Side-chain replacements in a minibinder against lipid-A-disaccharide synthase

The target, lipid-A-disaccharide synthase from Acetobacteraceae (possibly a single domain): MQRVFYERKMVENTPQPLIWILAGEASGDVLGARLMHAIRAQNPTIRFAGVGGPRMEEEGLQSLFPMRDLAVMGLVEILPRIRALSARLDQAVTHIKAVKPDLVVTIDSPGFTLRLLRRIAGLGVLRVHYVAPKYGRGGNSG

The starting 67-residue minibinder: MEKLKIIEIALNEKKKTVYIKAKKGNKILIVDLPLDGLTLEEIYFEEDGESMTAKELLEKFGYKVIR

The two are predicted to dock like this:
Amino acid sequence: MQRVFYERKMVENTPQPLIWILAGEASGDVLGARLMHAIRAQNPTIRFAGVGGPRMEEEGLQSLFPMRDLAVMGLVEILPRIRALSARLDQAVTHIKAVKPDLVVTIDSPGFTLRLLRRIAGLGVLRVHYVAPKYGRGGNSG
Amino acid sequence: MEKLKIIEIALNEKKKTVYIKAKKGNKILIVDLPLDGLTLEEIYFEEDGESMTAKELLEKFGYKVIR
């Protein structure tokens, strides 16, 4: 009778959690796919929705719209492109409100993701943002 | 309506994850978030308009570590 029993209980009151995940460029697509794979390995009941590229689609994501729509729009700040970016932002916000995810994960693409996070701030959902290194690991910048 | 509140965070060194427990009313969300080679300063948590790195959040909760 000498074992101390830790009260570390994993109480799951949310069956089949839904994670809404977004990558806006190829490097984020790779990271997003690895995140999806690792998260599902730990809890196979977790579902995913959101926006991603080929790597995330290989993990089972049905992207809401083509990820490339975010990458192209990030280069030019003219009125027609601002309207196109705003339309994709509205689409993402509308989808999040409709599917009511338990967690929102965004990866890189700070211009779009910061606006998205601002738009959903009042929904009471947990938001996590991954900022992948832009210079590469172990760079020789000196 | 009800605000989500993070009530527990821990670093799992063996799994290389950040464990999060959050509460919204009677609903509990538990998530083990992979580090995927990122530092604790490269992952941000946003709660009720406030943003903190995983490192800052761990420090706020006493820097619990699961081995």

In the starting model, the binder's fourth strand paired with the target's strand and adjoining loop from R127 to V131. Its third strand and the following loop lay against the target helix running from L31 to Q42, and its N-terminal end reached target L126. All structures here, and all changes in binding, were computed rather than measured. Each design was made from the best design so far and compared with it, and replacements were carried forward only where stated.

Design 1. N26K with D36N gave a predicted loss. Binder position 26 made no steady contact in either form. Binder D36 had formed a salt bridge with target R34, whereas the neutral asparagine only rested against target L31, R34 and L35. Losing the charge pair may have contributed, though the salt bridge from binder E46 to target R127 also disappeared.

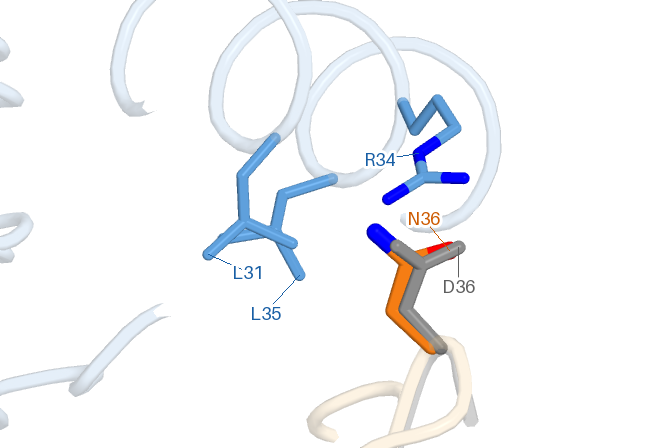
D36N beside target L31, R34 and L35, with the old side chain gray, the new one orange and the target's residues blue. Dashes in these pictures mark polar contacts in a single prediction; some don't hold up in repeat predictions, and the text doesn't count them.

Design 2. With Y19K and F45Y, computed binding went down sharply. Binder position 19 stayed clear of the target, and position 45 still met target V128, but the binder shifted its pose. The added hydroxyl may have suited that nonpolar spot poorly, or losing Y19 may have disturbed the binder's own second strand.

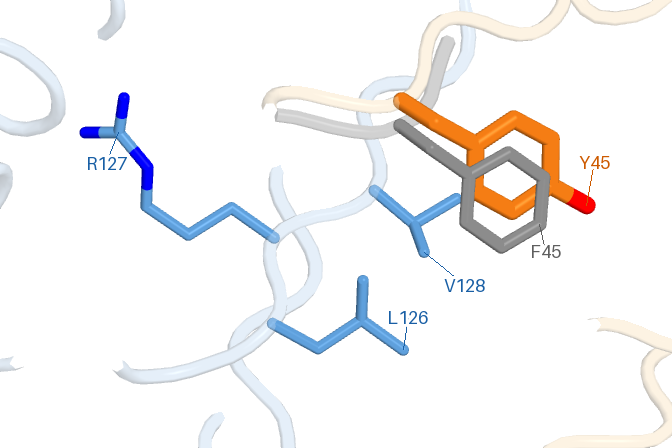
F45Y with target L126, R127 and V128.

Design 3. D32E and P34F brought a large predicted loss. Both lay in the binder's third strand, where D32 had touched target Q42 and P34 had sat against target L35, A38 and I39. The variant could not be placed reliably. A phenyl ring may have been too bulky so near the helix, but there were no new contacts to confirm this.

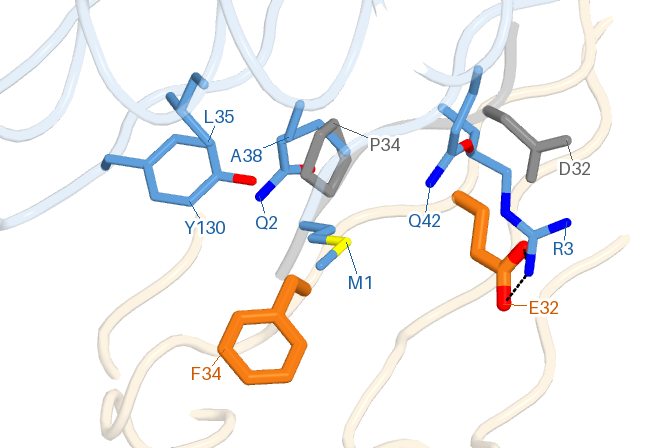
P34F and D32E with target residues including L35, A38, Q42 and Y130.

Design 4. T17H and I66F left computed binding about level. In the binder's second strand, histidine made fuller contact with target Q42 than threonine had, while position 66 remained off the interface. The salt bridge from binder E46 to target R127 vanished here too, suggesting that it was not essential.

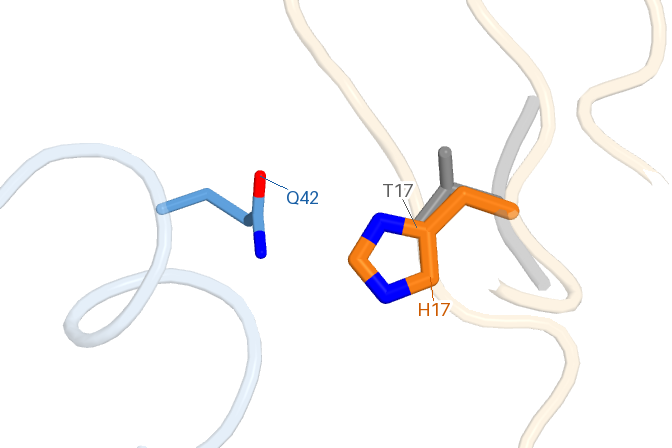
T17H next to target Q42.

Design 5. L33F with E42Q made no appreciable difference to predicted binding. Binder L33 had touched target V128, and the phenylalanine also reached target L103 and Y130. Glutamine at binder position 42 kept the backbone pairing with target V131 and added a hydrogen bond to that backbone. Contacts with target D102 and I39 were lost at binder positions 29 and 34, possibly offsetting these additions.

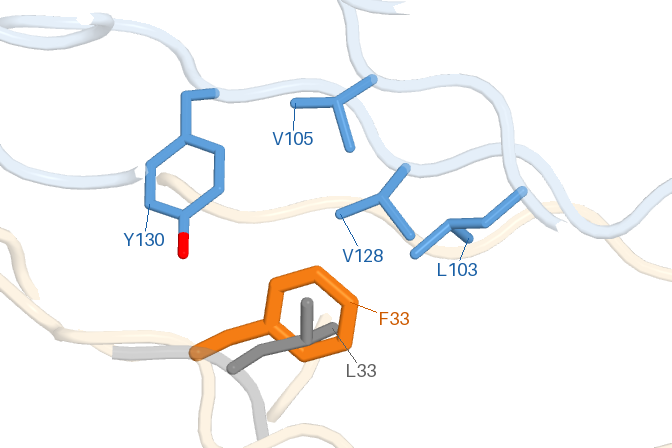
L33F among target L103, V105, V128 and Y130.

Design 6. The binder carrying L4W and P34L was predicted to bind more tightly. In the N-terminal loop, binder L4 had touched only target L126; tryptophan spread across target D102, V125 and L126, and its backbone hydrogen-bonded to that of target G124. Leucine at binder position 34 met target R34 and A38 instead of L35, A38 and I39, and kept the backbone hydrogen bond to target Y130. The broad indole ring offered a plausible explanation, but neither replacement was tested alone. Both were carried forward in the new best design so far.

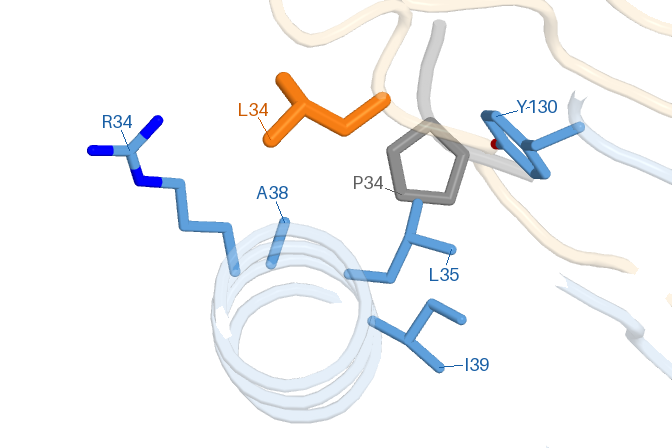
P34L with target R34, L35, A38, I39 and Y130.

Design 7. Computed binding fell steeply with D36Y and I43P, and no dependable model of the complex emerged. Tyrosine removed the binder's charged partner for target R34. Proline replaced a side chain that had leaned on target Y130 and, lacking a backbone NH, may also have distorted the binder's fourth strand.

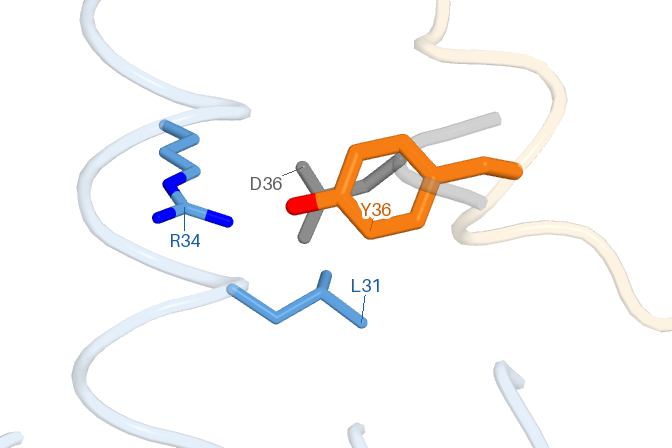
D36Y, laid onto the earlier design's pose, with target L31 and R34.

Design 8. D36E and F45L produced a large predicted loss. The glutamate kept the salt bridge with target R34, and the leucine still touched target V128. However, binder L34 lost target A38, binder L38 lost target L31, and binder K3 lost target G124. Preserving charge and nonpolar character was not enough, perhaps because side-chain length and shape also set how the binder sat.

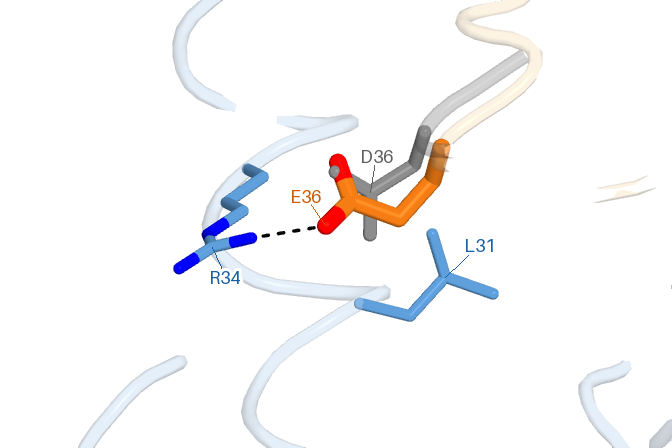
D36E beside target L31 and R34.

Design 9. With L33Q and L38H, the binder was predicted to bind far more weakly. Binder L33 had covered target V128, and L38, in the loop after the third strand, had met target L31 and Y130. The variant's position on the target was too uncertain to read. Polar side chains probably suited these greasy surfaces poorly.

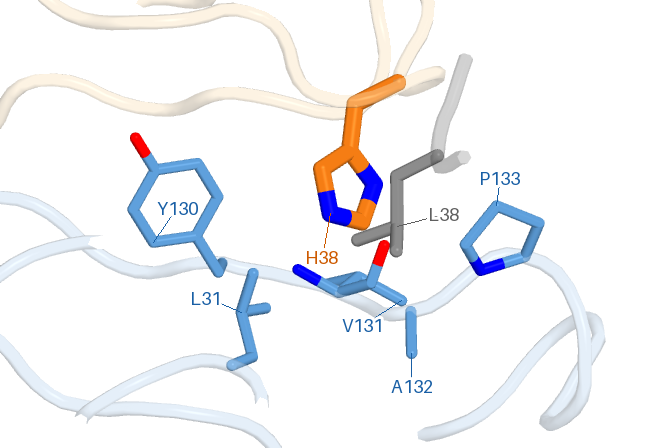
L38H with target L31, Y130, V131, A132 and P133.

Design 10. Computed binding went down with L34Y and E47A. Tyrosine kept the contact with target A38 and the backbone hydrogen bond to target Y130, but lost the leucine's contact with target R34. Binder E47 had only grazed target L126, and alanine made no steady contact. As with P34F, an aromatic ring may have fitted poorly against the helix.

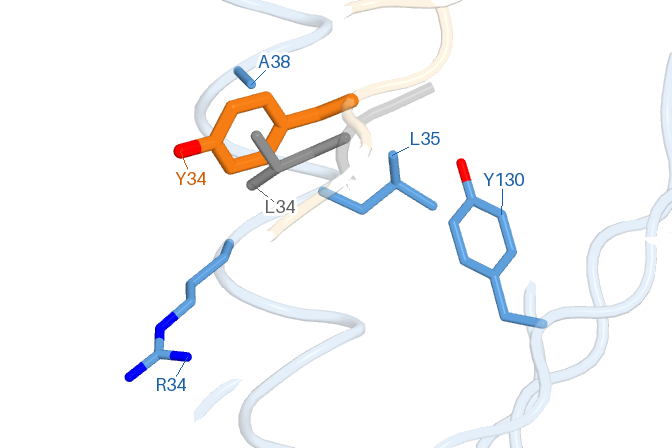
L34Y with target R34, L35, A38 and Y130.

Design 11. L38F and E47F were about neutral for predicted binding. Phenylalanine at binder position 38 kept target L31 and Y130 and added V131, while the one at position 47 found no lasting partner. The loop position seemed able to accept a larger nonpolar side chain, without evident benefit.

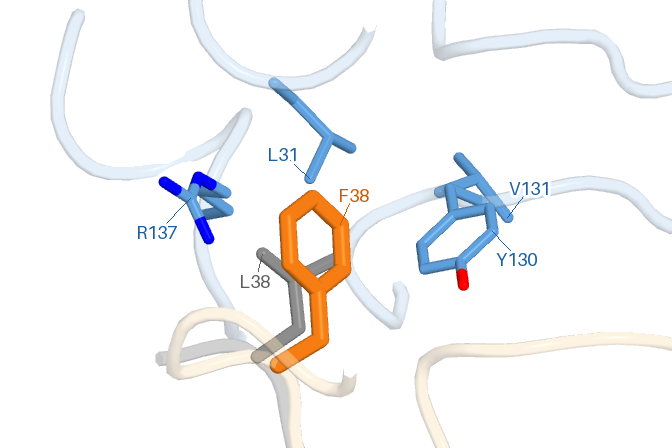
L38F with target L31, Y130, V131 and R137.

Design 12. A large predicted loss followed L38I and E46D. Isoleucine kept target Y130 but lost target L31. Binder E46 had paired its backbone with target R127 and formed a salt bridge to it, whereas aspartate hardly reached that residue, and the pose moved. Aspartate generally favors strands less than glutamate does, so weakened strand pairing was one possible cause.

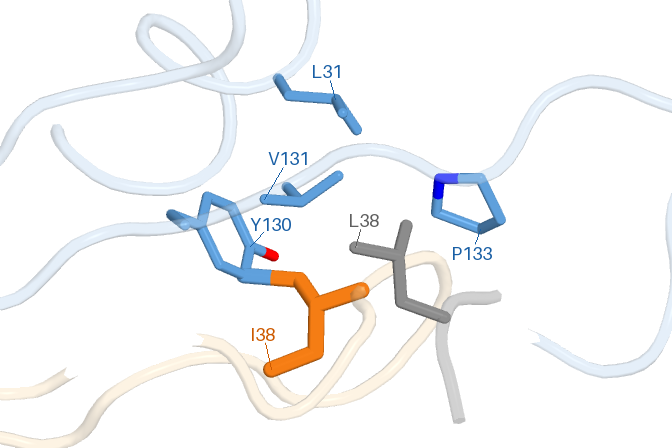
L38I with target L31, Y130, V131 and P133.

Design 13. L35S with G49Y sent computed binding far down, leaving no trustworthy placement. Binder L35 had made no steady target contact and G49 had only brushed target R127, so the contacts explained little. Both sat in loops, where losing a leucine or a flexible glycine may have upset the binder's own shape.

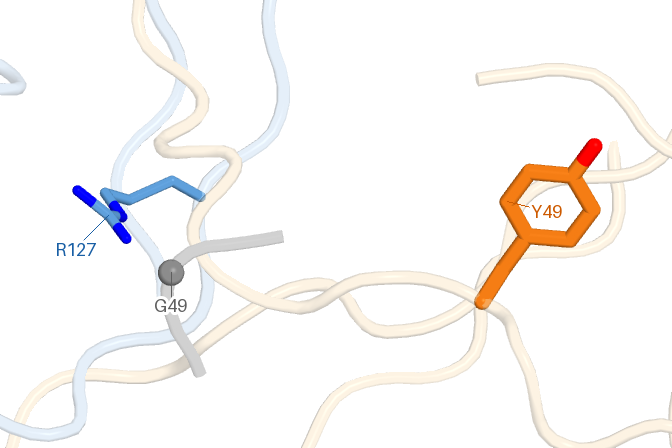
G49Y, laid onto the earlier design's pose, near target R127.

Design 14. The A22W and L38A variant was predicted to bind more weakly. From the binder's second strand, tryptophan reached target L103, L126 and V128, where alanine had merely skimmed L126. Meanwhile, alanine at position 38 gave up target L31 and nearly lost Y130, and binder W4 lost target V125. The new aromatic contacts apparently did not make up for these losses.

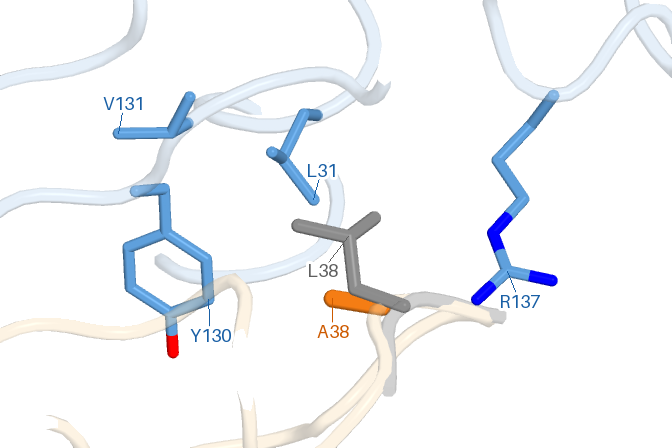
L38A with target L31, Y130, V131 and R137.

Design 15. D36P and E42F led to a large predicted loss. Proline abandoned target L31 and R34, and phenylalanine lay against target V128 and Y130 as the binder shifted. The strand pairing slipped by a residue: binder E41 took over the backbone bond to target V131 from position 42, and binder I43 paired with target H129. The altered register probably fitted less well, since binder I6, L34 and L38 also lost contacts.

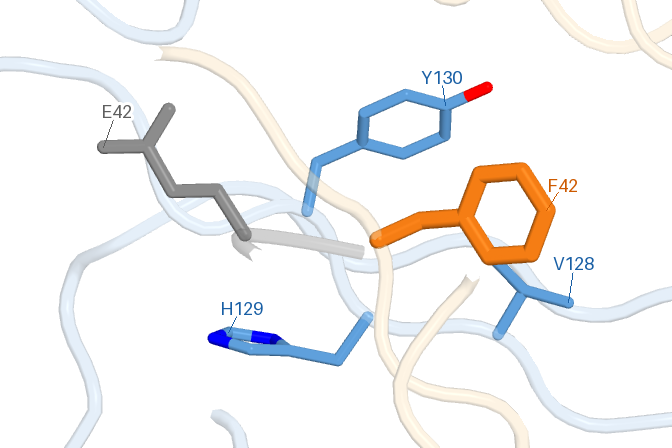
E42F, with the old binder laid onto the new pose, beside target V128, H129 and Y130.

Design 16. Computed binding went up with E42N and E46Y. Asparagine kept the backbone pairing with target V131. Tyrosine gave up the salt bridge to target R127 but retained the backbone pairing, lay against that arginine, and also reached target L117 and H129. An aromatic ring can cover both a leucine and the long stem of an arginine, which may have outweighed the lost charge pair, though E42N could have contributed. This became the best design so far, and both replacements were kept.

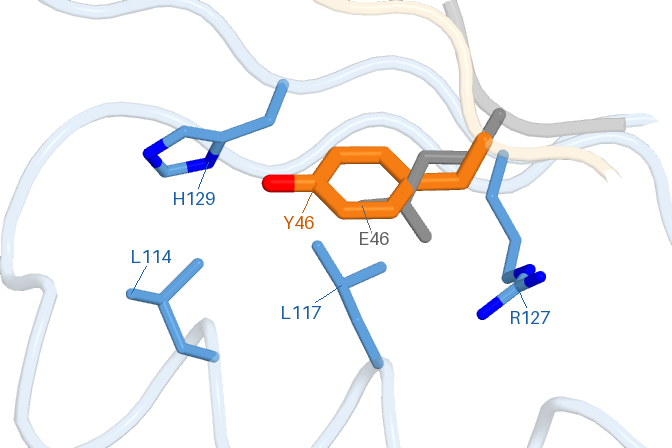
E46Y with target L114, L117, R127 and H129.

Design 17. I6L with K27L was predicted to bind much more weakly. In the binder's first strand, I6 had rested on target L126, and leucine made only marginal contact there. Position 27 just grazed target T14 before and after. Isoleucine's branched shape may have mattered, but these small contact changes did not account for so large a loss.

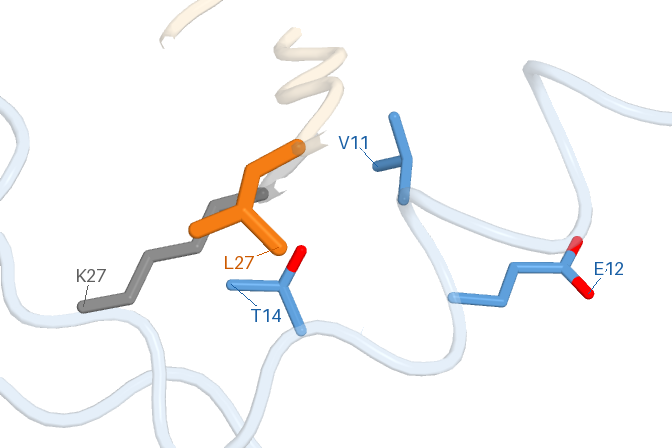
K27L near target V11, E12 and T14.

Design 18. L29H and L34G caused a steep drop in computed binding, and the complex could not be modelled with confidence. In the third strand, binder L29 had met target P17 and D102, and L34 had met target R34 and A38. Histidine made the first position more polar, while glycine removed the second side chain and may have loosened the strand.

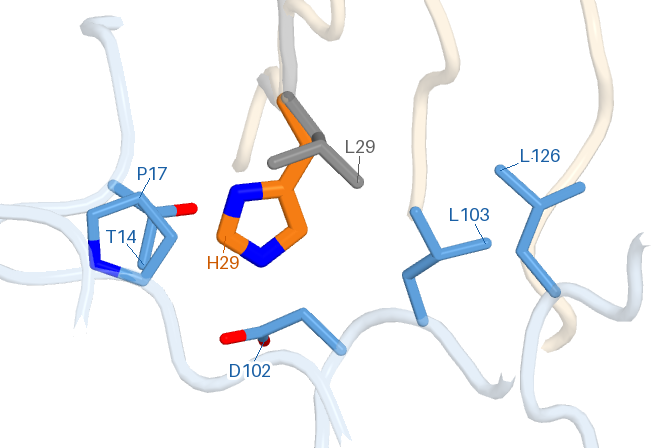
L29H, laid onto the earlier design's pose, with target T14, P17, D102, L103 and L126.

Design 19. W4D together with Y44D gave a large predicted loss, with no reliable binding arrangement. Binder W4 had covered target D102, V125 and L126, and Y44 had touched target V131 while pairing its backbone with target H129. Small, charged aspartates were unlikely to replace that aromatic surface, and the one at position 4 may have been repelled by target D102.

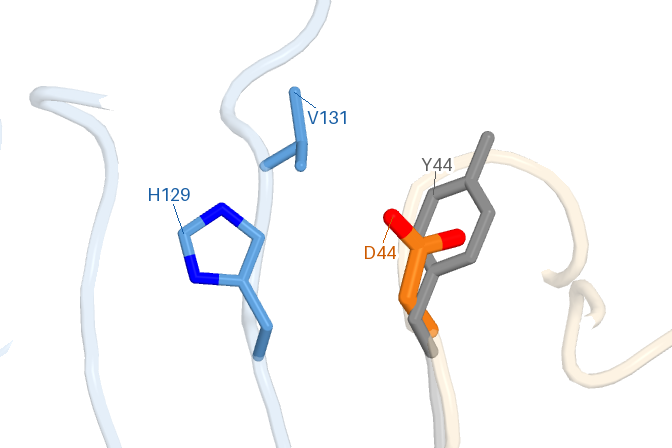
Y44D with target H129 and V131.

The best design overall was design 16, which carried L4W, P34L, E42N and E46Y. It was predicted to bind far more tightly than the starting binder, and its interface was modelled with confidence.

Its sequence: MEKWKIIEIALNEKKKTVYIKAKKGNKILIVDLLLDGLTLENIYFYEDGESMTAKELLEKFGYKVIR

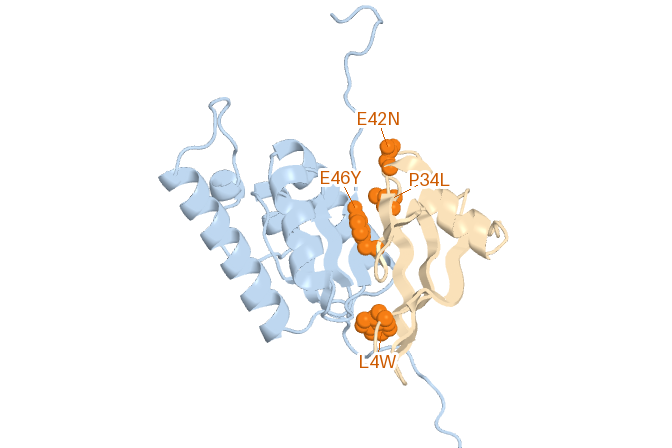
The whole final complex, with the target pale blue, the binder pale orange and the side chains that differ from the start as orange spheres.

Because replacements came in pairs, the preferences at individual positions remained inferences. The predictions favored a binder that kept its backbone pairing in register, with positions 42, 44 and 46 facing target V131, H129 and R127. Along that edge they favored a polar residue at 42, isoleucine at 43 against target Y130, tyrosine at 44, phenylalanine at 45 against target V128, and tyrosine at 46 reaching target L117. Near target L126, they favored tryptophan at binder position 4 and isoleucine at 6.

Elsewhere on the binder, the predictions favored leucine at 29 beside target P17 and D102, leucine at 34 against the target helix, and the short, acidic D36 opposite target R34. Leucine or phenylalanine served at 33 and 38, over the nonpolar surface around target V128 and Y130. They argued against polar residues at 29, 33 and 38, a smaller or beta-branched one at 38, aromatic rings or glycine at 34, and proline or aspartate in the pairing strand. Even conservative replacements at 6, 36 and 45 appeared only in designs with predicted losses, and extra contacts alone did not guarantee a predicted gain.